Scientist: The minibinder covers a surface of an Acidobacteriota DinB family protein where helices and loops bring aromatic and charged side chains close together.

The target sequence is: MLALLQDLVQHKAYANAALLRAIREHEAAAQDDELRQLLHHIILANRFWLMLTLGRPFAREEEARIPESLAGIAARYRETHAQELEWISQAQESDLARMLETPFIPGRSFSVAQALMQVCLHSQGHRAQCASRLRLLGGTPPATDFILWLMERPLADWS

The starting binder is: REFRLSELSEKEQNALQFLLIFGDILDVMKLIEGDDDDFDDEEEDAIKKLGKMFRRYAGKLADDVESDDDATEYLKRLFRRIRRLRR

How do they meet?

Colleague: The binder's first helix lies against the target's Phe48, Trp49, Phe58 and Phe104, with Arg60 alongside. Its second helix covers target Glu34, Gln37, Leu38 and His41, and its opening loop reaches target Arg60 and Glu61. All the structures and binding changes here are computed predictions, not experimental observations.

Scientist: What happens with serine in place of Met29, in the binder's second helix?

Colleague: Met29 rests against target Gln37. This design is predicted to bind much more weakly than the start. Serine still reaches Gln37, so the loss probably reflects the nonpolar surface that the longer methionine buries.

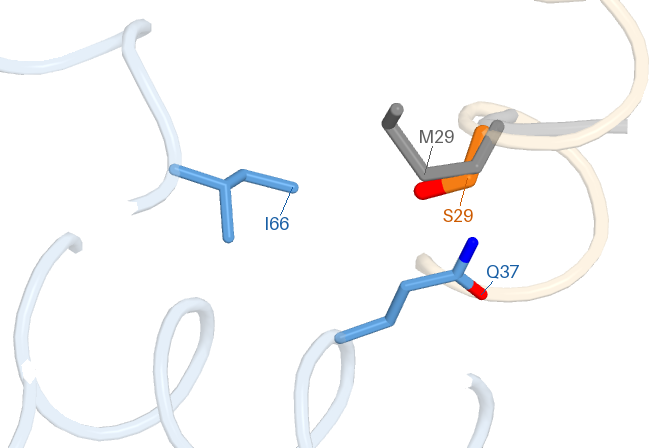
Serine in place of Met29 near target Gln37 and Ile66, with the old side chain gray, the new one orange and target residues blue. These views use one predicted model apiece and draw its polar contacts as dashes; the text goes by what most predictions agree on, which may be fewer bonds.

Scientist: And aspartate in place of Asn14, in the first helix?

Colleague: Asn14 hydrogen bonds to target Arg60 and touches target Phe104. Predicted binding is weaker. Aspartate keeps the Phe104 contact and forms a salt bridge with Arg60, while binder Ile21 gains target Phe58. Stripping water from a charge beside an aromatic ring may cost more than the bridge repays.

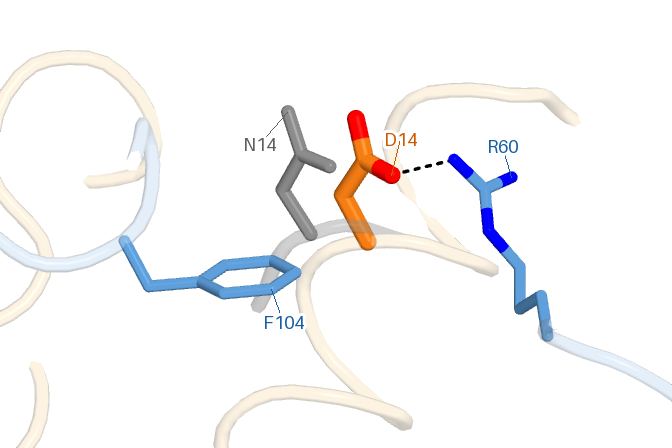
Aspartate in place of Asn14, with target Arg60 and Phe104.

Scientist: What about phenylalanine in place of Ile21?

Colleague: This first-helix isoleucine sits against target Phe48 and Phe104. The mutation is predicted to diminish binding. The ring keeps those partners and adds target Leu44 and Phe58, but binder Phe22 loses target Trp49. A bulky, rigid ring may fit awkwardly here even though it touches more.

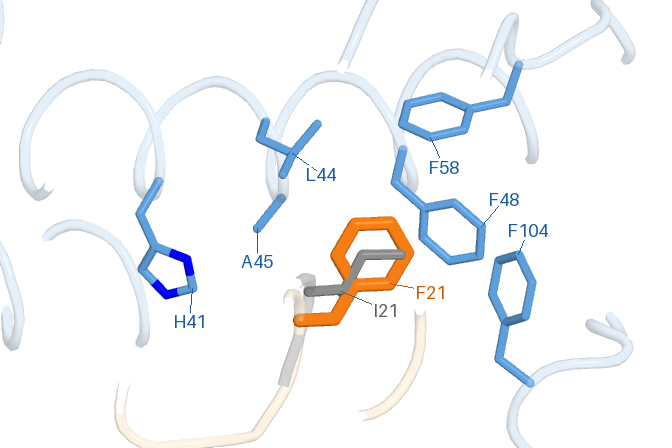
Phenylalanine in place of Ile21, among target Leu44, Phe48, Phe58 and Phe104.

Scientist: How does aspartate in place of Gln17 fare?

Colleague: Gln17, also in the first helix, lies against target Phe58, Arg60 and Phe104. The design is less likely to bind, by the model. Aspartate makes a salt bridge with Arg60, and binder Gln13 hydrogen bonds to that arginine, but contact with Phe58 disappears. A short, charged side chain seems poorly suited to these aromatic surroundings.

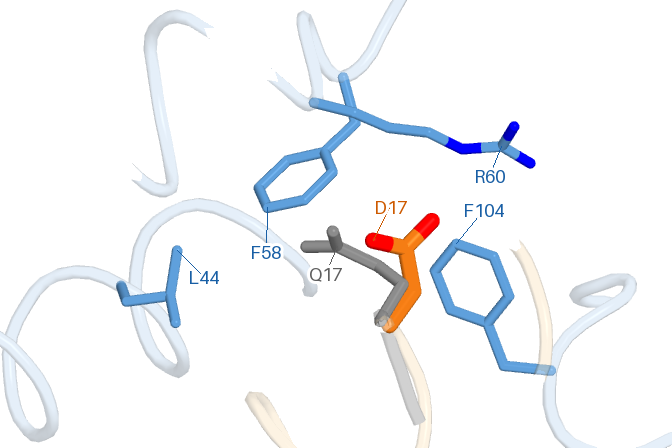
Aspartate in place of Gln17, with target Phe58, Arg60 and Phe104.

Scientist: And glutamate in place of Leu61, in a binder loop?

Colleague: That leucine only grazes target Pro103 and Phe104. The mutation is predicted to be neutral. Glutamate settles against target Pro106 instead, suggesting an adaptable edge of the interface. The starting binder remains the best design so far.

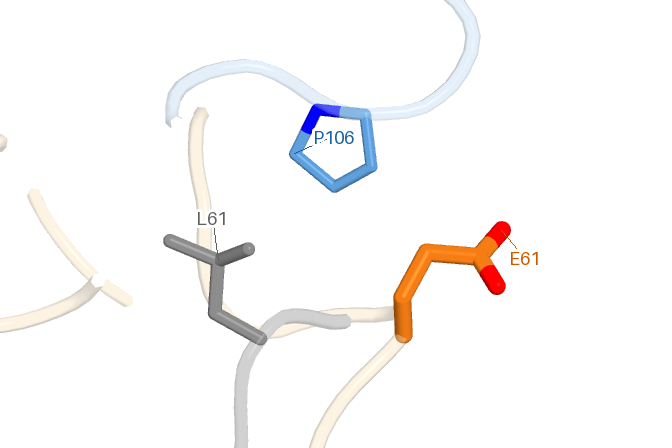
Glutamate in place of Leu61 near target Pro106, with the old binder laid onto the new pose.

Scientist: What does methionine in place of Leu26 do?

Colleague: From the second helix, Leu26 contacts target Glu34 and Leu38. The change is predicted to be deleterious. Methionine has the same partners, so the contacts don't explain the result, though leucine's branched shape may fit better.

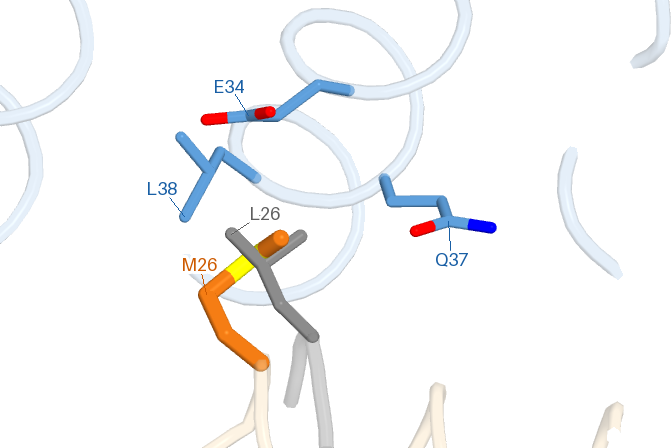
Methionine in place of Leu26, with target Glu34, Gln37 and Leu38.

Scientist: And methionine in place of Ile21?

Colleague: The isoleucine's partners are again target Phe48 and Phe104. Predicted binding is about the same. Methionine keeps Phe48 and trades Phe104 for target Ala45 and Trp49, perhaps bending to fit where phenylalanine cannot. Binder Phe22 loses Trp49 here too, so that loss alone is unlikely to explain the phenylalanine result.

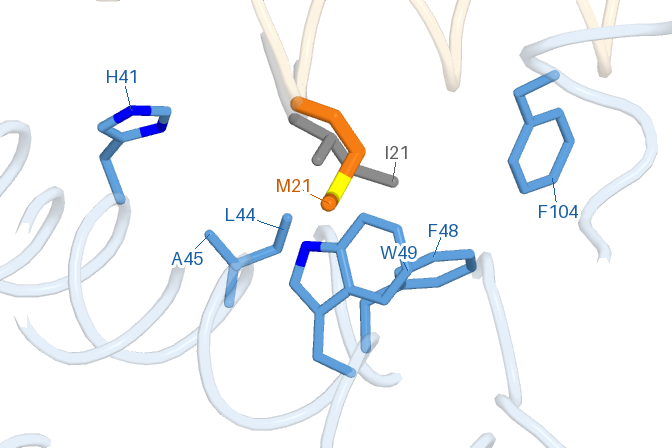
Methionine in place of Ile21, among target Ala45, Phe48, Trp49 and Phe104.

Scientist: What about glutamine in place of Phe22, next along that helix?

Colleague: Phe22 nestles against target Trp49 and Ile105. This design is predicted to bind more weakly. Glutamine merely brushes target Trp49 and Gln118, and its polar amide is probably a poor substitute for a broad hydrophobic ring.

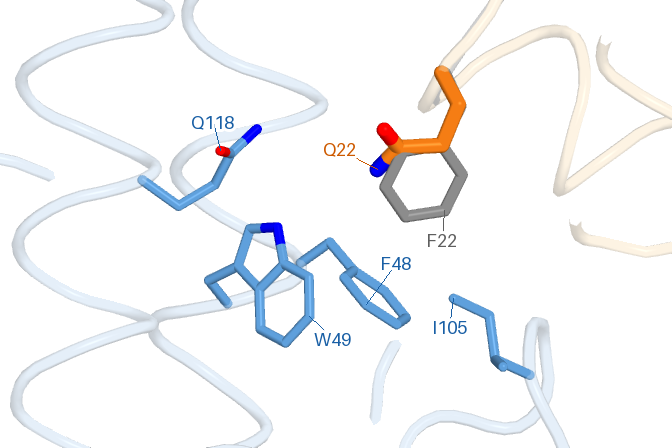
Glutamine in place of Phe22, with target Trp49, Ile105 and Gln118.

Scientist: And asparagine in place of Phe3, in the binder's opening loop?

Colleague: Phe3 has only a glancing contact with target Glu61. The mutation is predicted to diminish binding. Asparagine is just as marginal, but binder Leu5 loses target Arg60 and Glu61, including its backbone hydrogen bond, while binder Gln13 engages Arg60. Phe3 may help hold the loop in position.

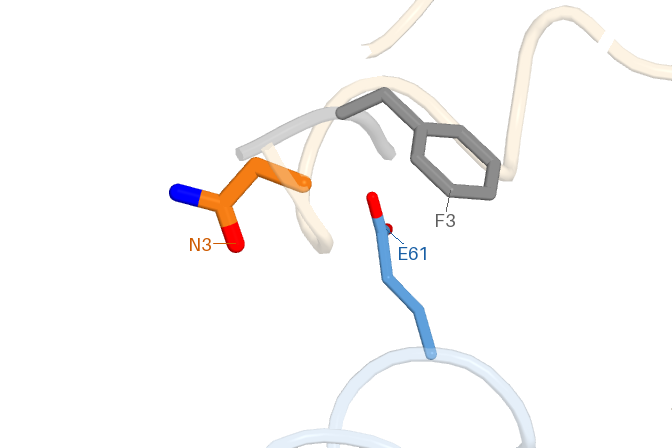
Asparagine in place of Phe3 near target Glu61, with the old binder laid onto the new pose.

Scientist: How about glutamine in place of Asn14?

Colleague: Asn14 has its hydrogen bond to target Arg60 and its contact with target Phe104. Predicted binding is essentially unchanged. Glutamine keeps only Phe104, binder Gln13 now hydrogen bonds to Arg60, and binder Ile21 loses Phe104. The neighbor may compensate, and an uncharged amide seems easier to accommodate here than aspartate.

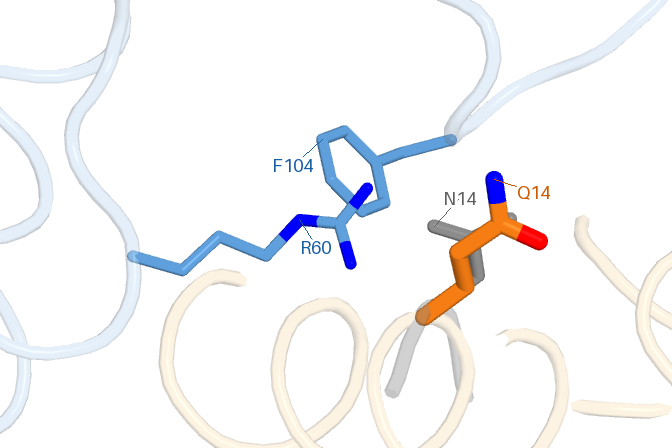
Glutamine in place of Asn14, with target Arg60 and Phe104.

Scientist: What comes of alanine in place of Leu26?

Colleague: Leu26 leans on target Glu34 and Leu38. By the model, this design is less likely to bind. Alanine makes no lasting contact with the target. Taken with the methionine result, that suggests the site needs both leucine's reach and its shape.

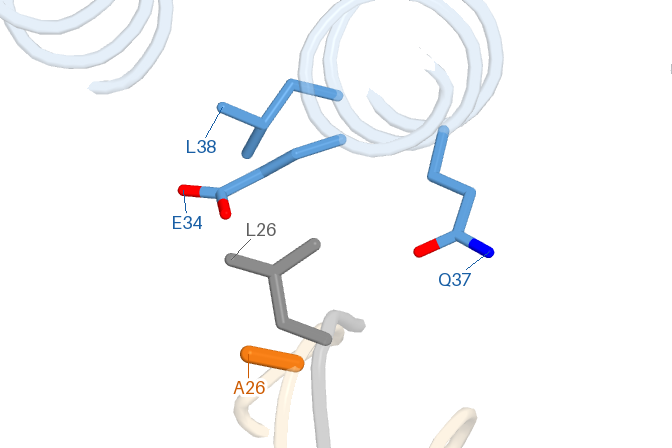
Alanine in place of Leu26, with target Glu34, Gln37 and Leu38.

Scientist: And methionine in place of Gln17?

Colleague: Gln17 meets target Phe58, Arg60 and Phe104. This design is predicted to bind much more tightly, and it becomes the best design so far. Methionine keeps the same partners, and its nonpolar chain probably suits the rings and the arginine's hydrocarbon stem better than an amide or carboxylate does. Binder Gln13 also contacts and hydrogen bonds to Arg60, but that bond appears with aspartate at position 17 too, so it is unlikely to be the main cause.

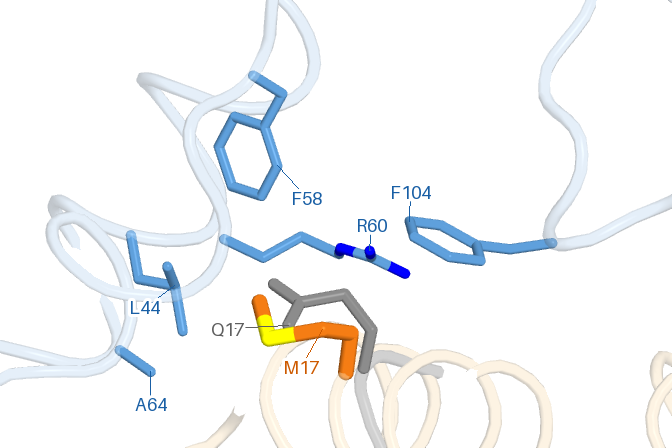
Methionine in place of Gln17, with target Phe58, Arg60 and Phe104.

Scientist: With Met17 carried forward, what does glutamate in place of Lys60 do?

Colleague: In this design, the binder's loop lysine just skims target Pro106. The mutation is predicted to be neutral. Glutamate makes fuller contact with the proline, but neither side chain forms a salt bridge with the target, which may be why reversing the charge matters little.

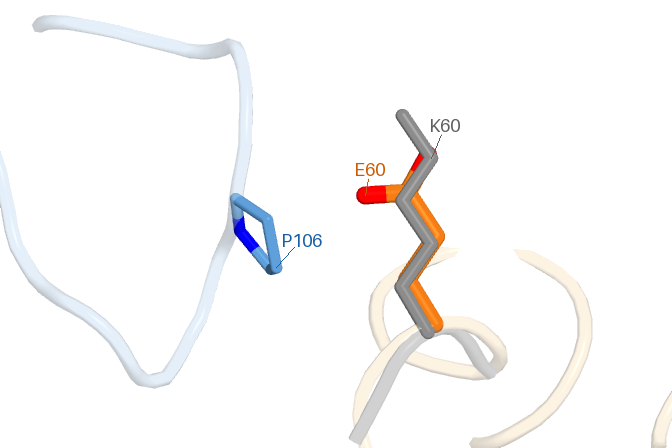
Glutamate in place of Lys60, beside target Pro106.

Scientist: And isoleucine in place of Leu5?

Colleague: Leu5, in the opening loop, lies against target Arg60 and Glu61 and makes a backbone hydrogen bond to the latter. Predicted binding stays about level. Isoleucine loses the packing but keeps that bond, and binder Gln13 loses its hydrogen bond to Arg60. The backbone may matter more here than the exact side chain.

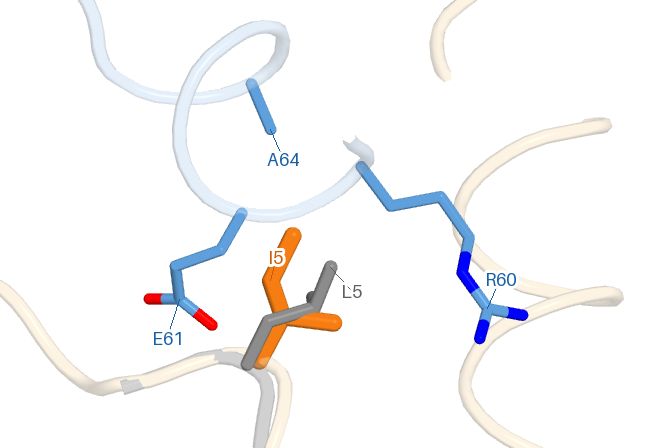
Isoleucine in place of Leu5, with target Arg60, Glu61 and Ala64.

Scientist: What about phenylalanine in place of Tyr57, in the binder's third helix?

Colleague: Tyr57 lightly touches target Ile105 and Pro106. The design is predicted to bind about as tightly as the best design so far. Phenylalanine only grazes Ile105, so the tyrosine hydroxyl apparently contributes little.

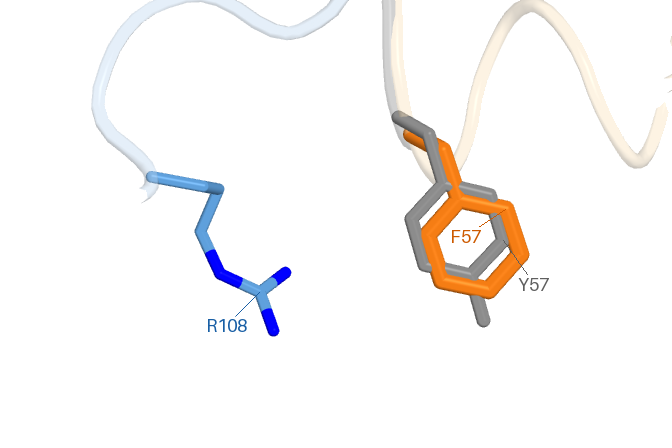
Phenylalanine in place of Tyr57, with target Arg108.

Scientist: And alanine in place of Glu33?

Colleague: This second-helix glutamate scarcely reaches target Gln37. The change is predicted to be neutral. Alanine has no steady partner on the target, and there is probably little to lose at so peripheral a position.

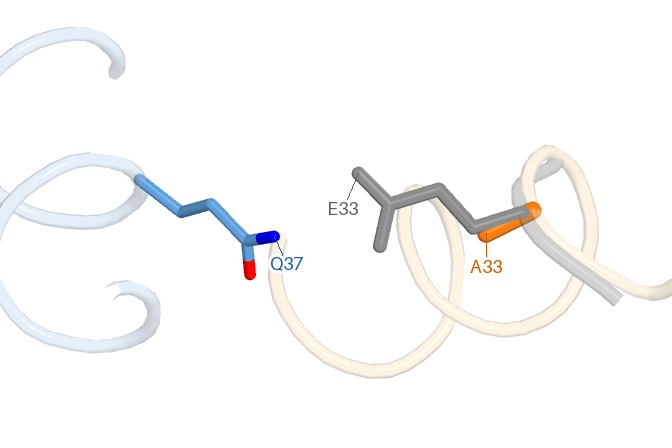
Alanine in place of Glu33, near target Gln37.

Scientist: How does proline in place of Ile25 fare?

Colleague: Ile25 sits early in the second helix, against target His41. The mutation is predicted to boost binding, making this the best design so far. Proline keeps His41 and adds target His126, while binder Gln13 lets go of target Arg60. Proline is often tolerated near the start of a helix, and its compact ring may fit the histidines while stiffening the backbone.

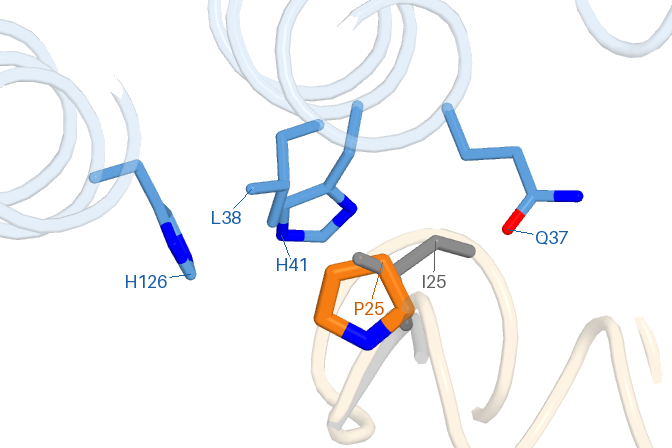
Proline in place of Ile25, with target Gln37, Leu38, His41 and His126.

Scientist: With Met17 and Pro25 both kept, what does isoleucine in place of Leu5 do?

Colleague: Leu5 still contacts target Arg60 and Glu61, with its backbone hydrogen bond to Glu61. Predicted binding is again about the same, so leucine stays. This time isoleucine preserves all those contacts, and binder Gln13 regains its hydrogen bond to Arg60. Either branched side chain appears to serve.

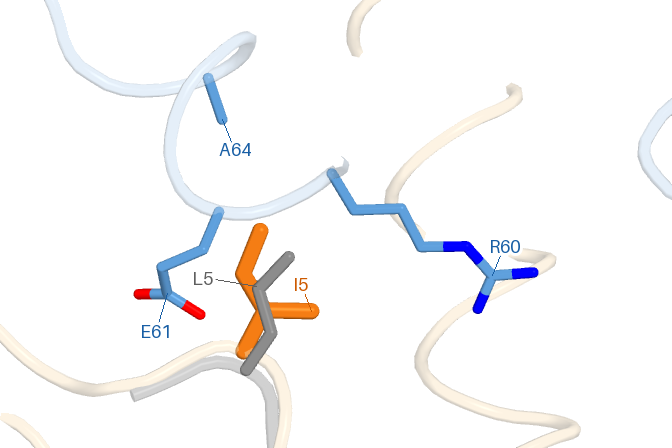
Isoleucine in place of Leu5, beside target Arg60, Glu61 and Ala64.

Scientist: Which design is best overall?

Colleague: The one with methionine in place of Gln17 and proline in place of Ile25. It is predicted to bind much more tightly than the start, and its interface is modelled with confidence.

Its sequence is: REFRLSELSEKEQNALMFLLIFGDPLDVMKLIEGDDDDFDDEEEDAIKKLGKMFRRYAGKLADDVESDDDATEYLKRLFRRIRRLRR

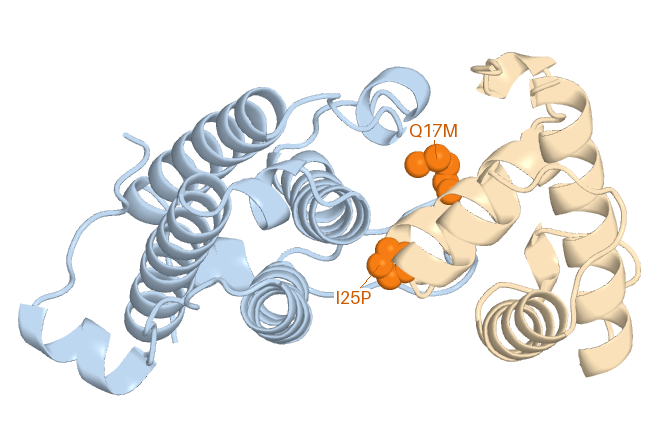
The whole final complex, with the target pale blue, the binder pale orange, and the binder's Met17 and Pro25 side chains as orange spheres.

Scientist: So what does this target want from a binder?

Colleague: The predictions favor well-fitted nonpolar side chains over the target's aromatic patch: binder Met17 against target Phe58 and Phe104, isoleucine or methionine at 21 against target Phe48, and binder Phe22 against target Trp49 and Ile105. In the binder's second helix they favor Pro25 by target His41 and His126, Leu26 by target Leu38, and the long Met29 by target Gln37 and Ile66.

Polar support comes from binder Glu10, which forms a salt bridge with target Arg60, an uncharged amide at 14, and the backbone hydrogen bond from position 5 to target Glu61, apparently helped by binder Phe3. Binder positions 33, 57, 60 and 61 tolerate the mutations tried. The predictions argue against aspartate at 14 or 17 despite the salt bridges, phenylalanine at 21, a polar amide at 3 or 22, methionine at 26, and small side chains at 26 or 29.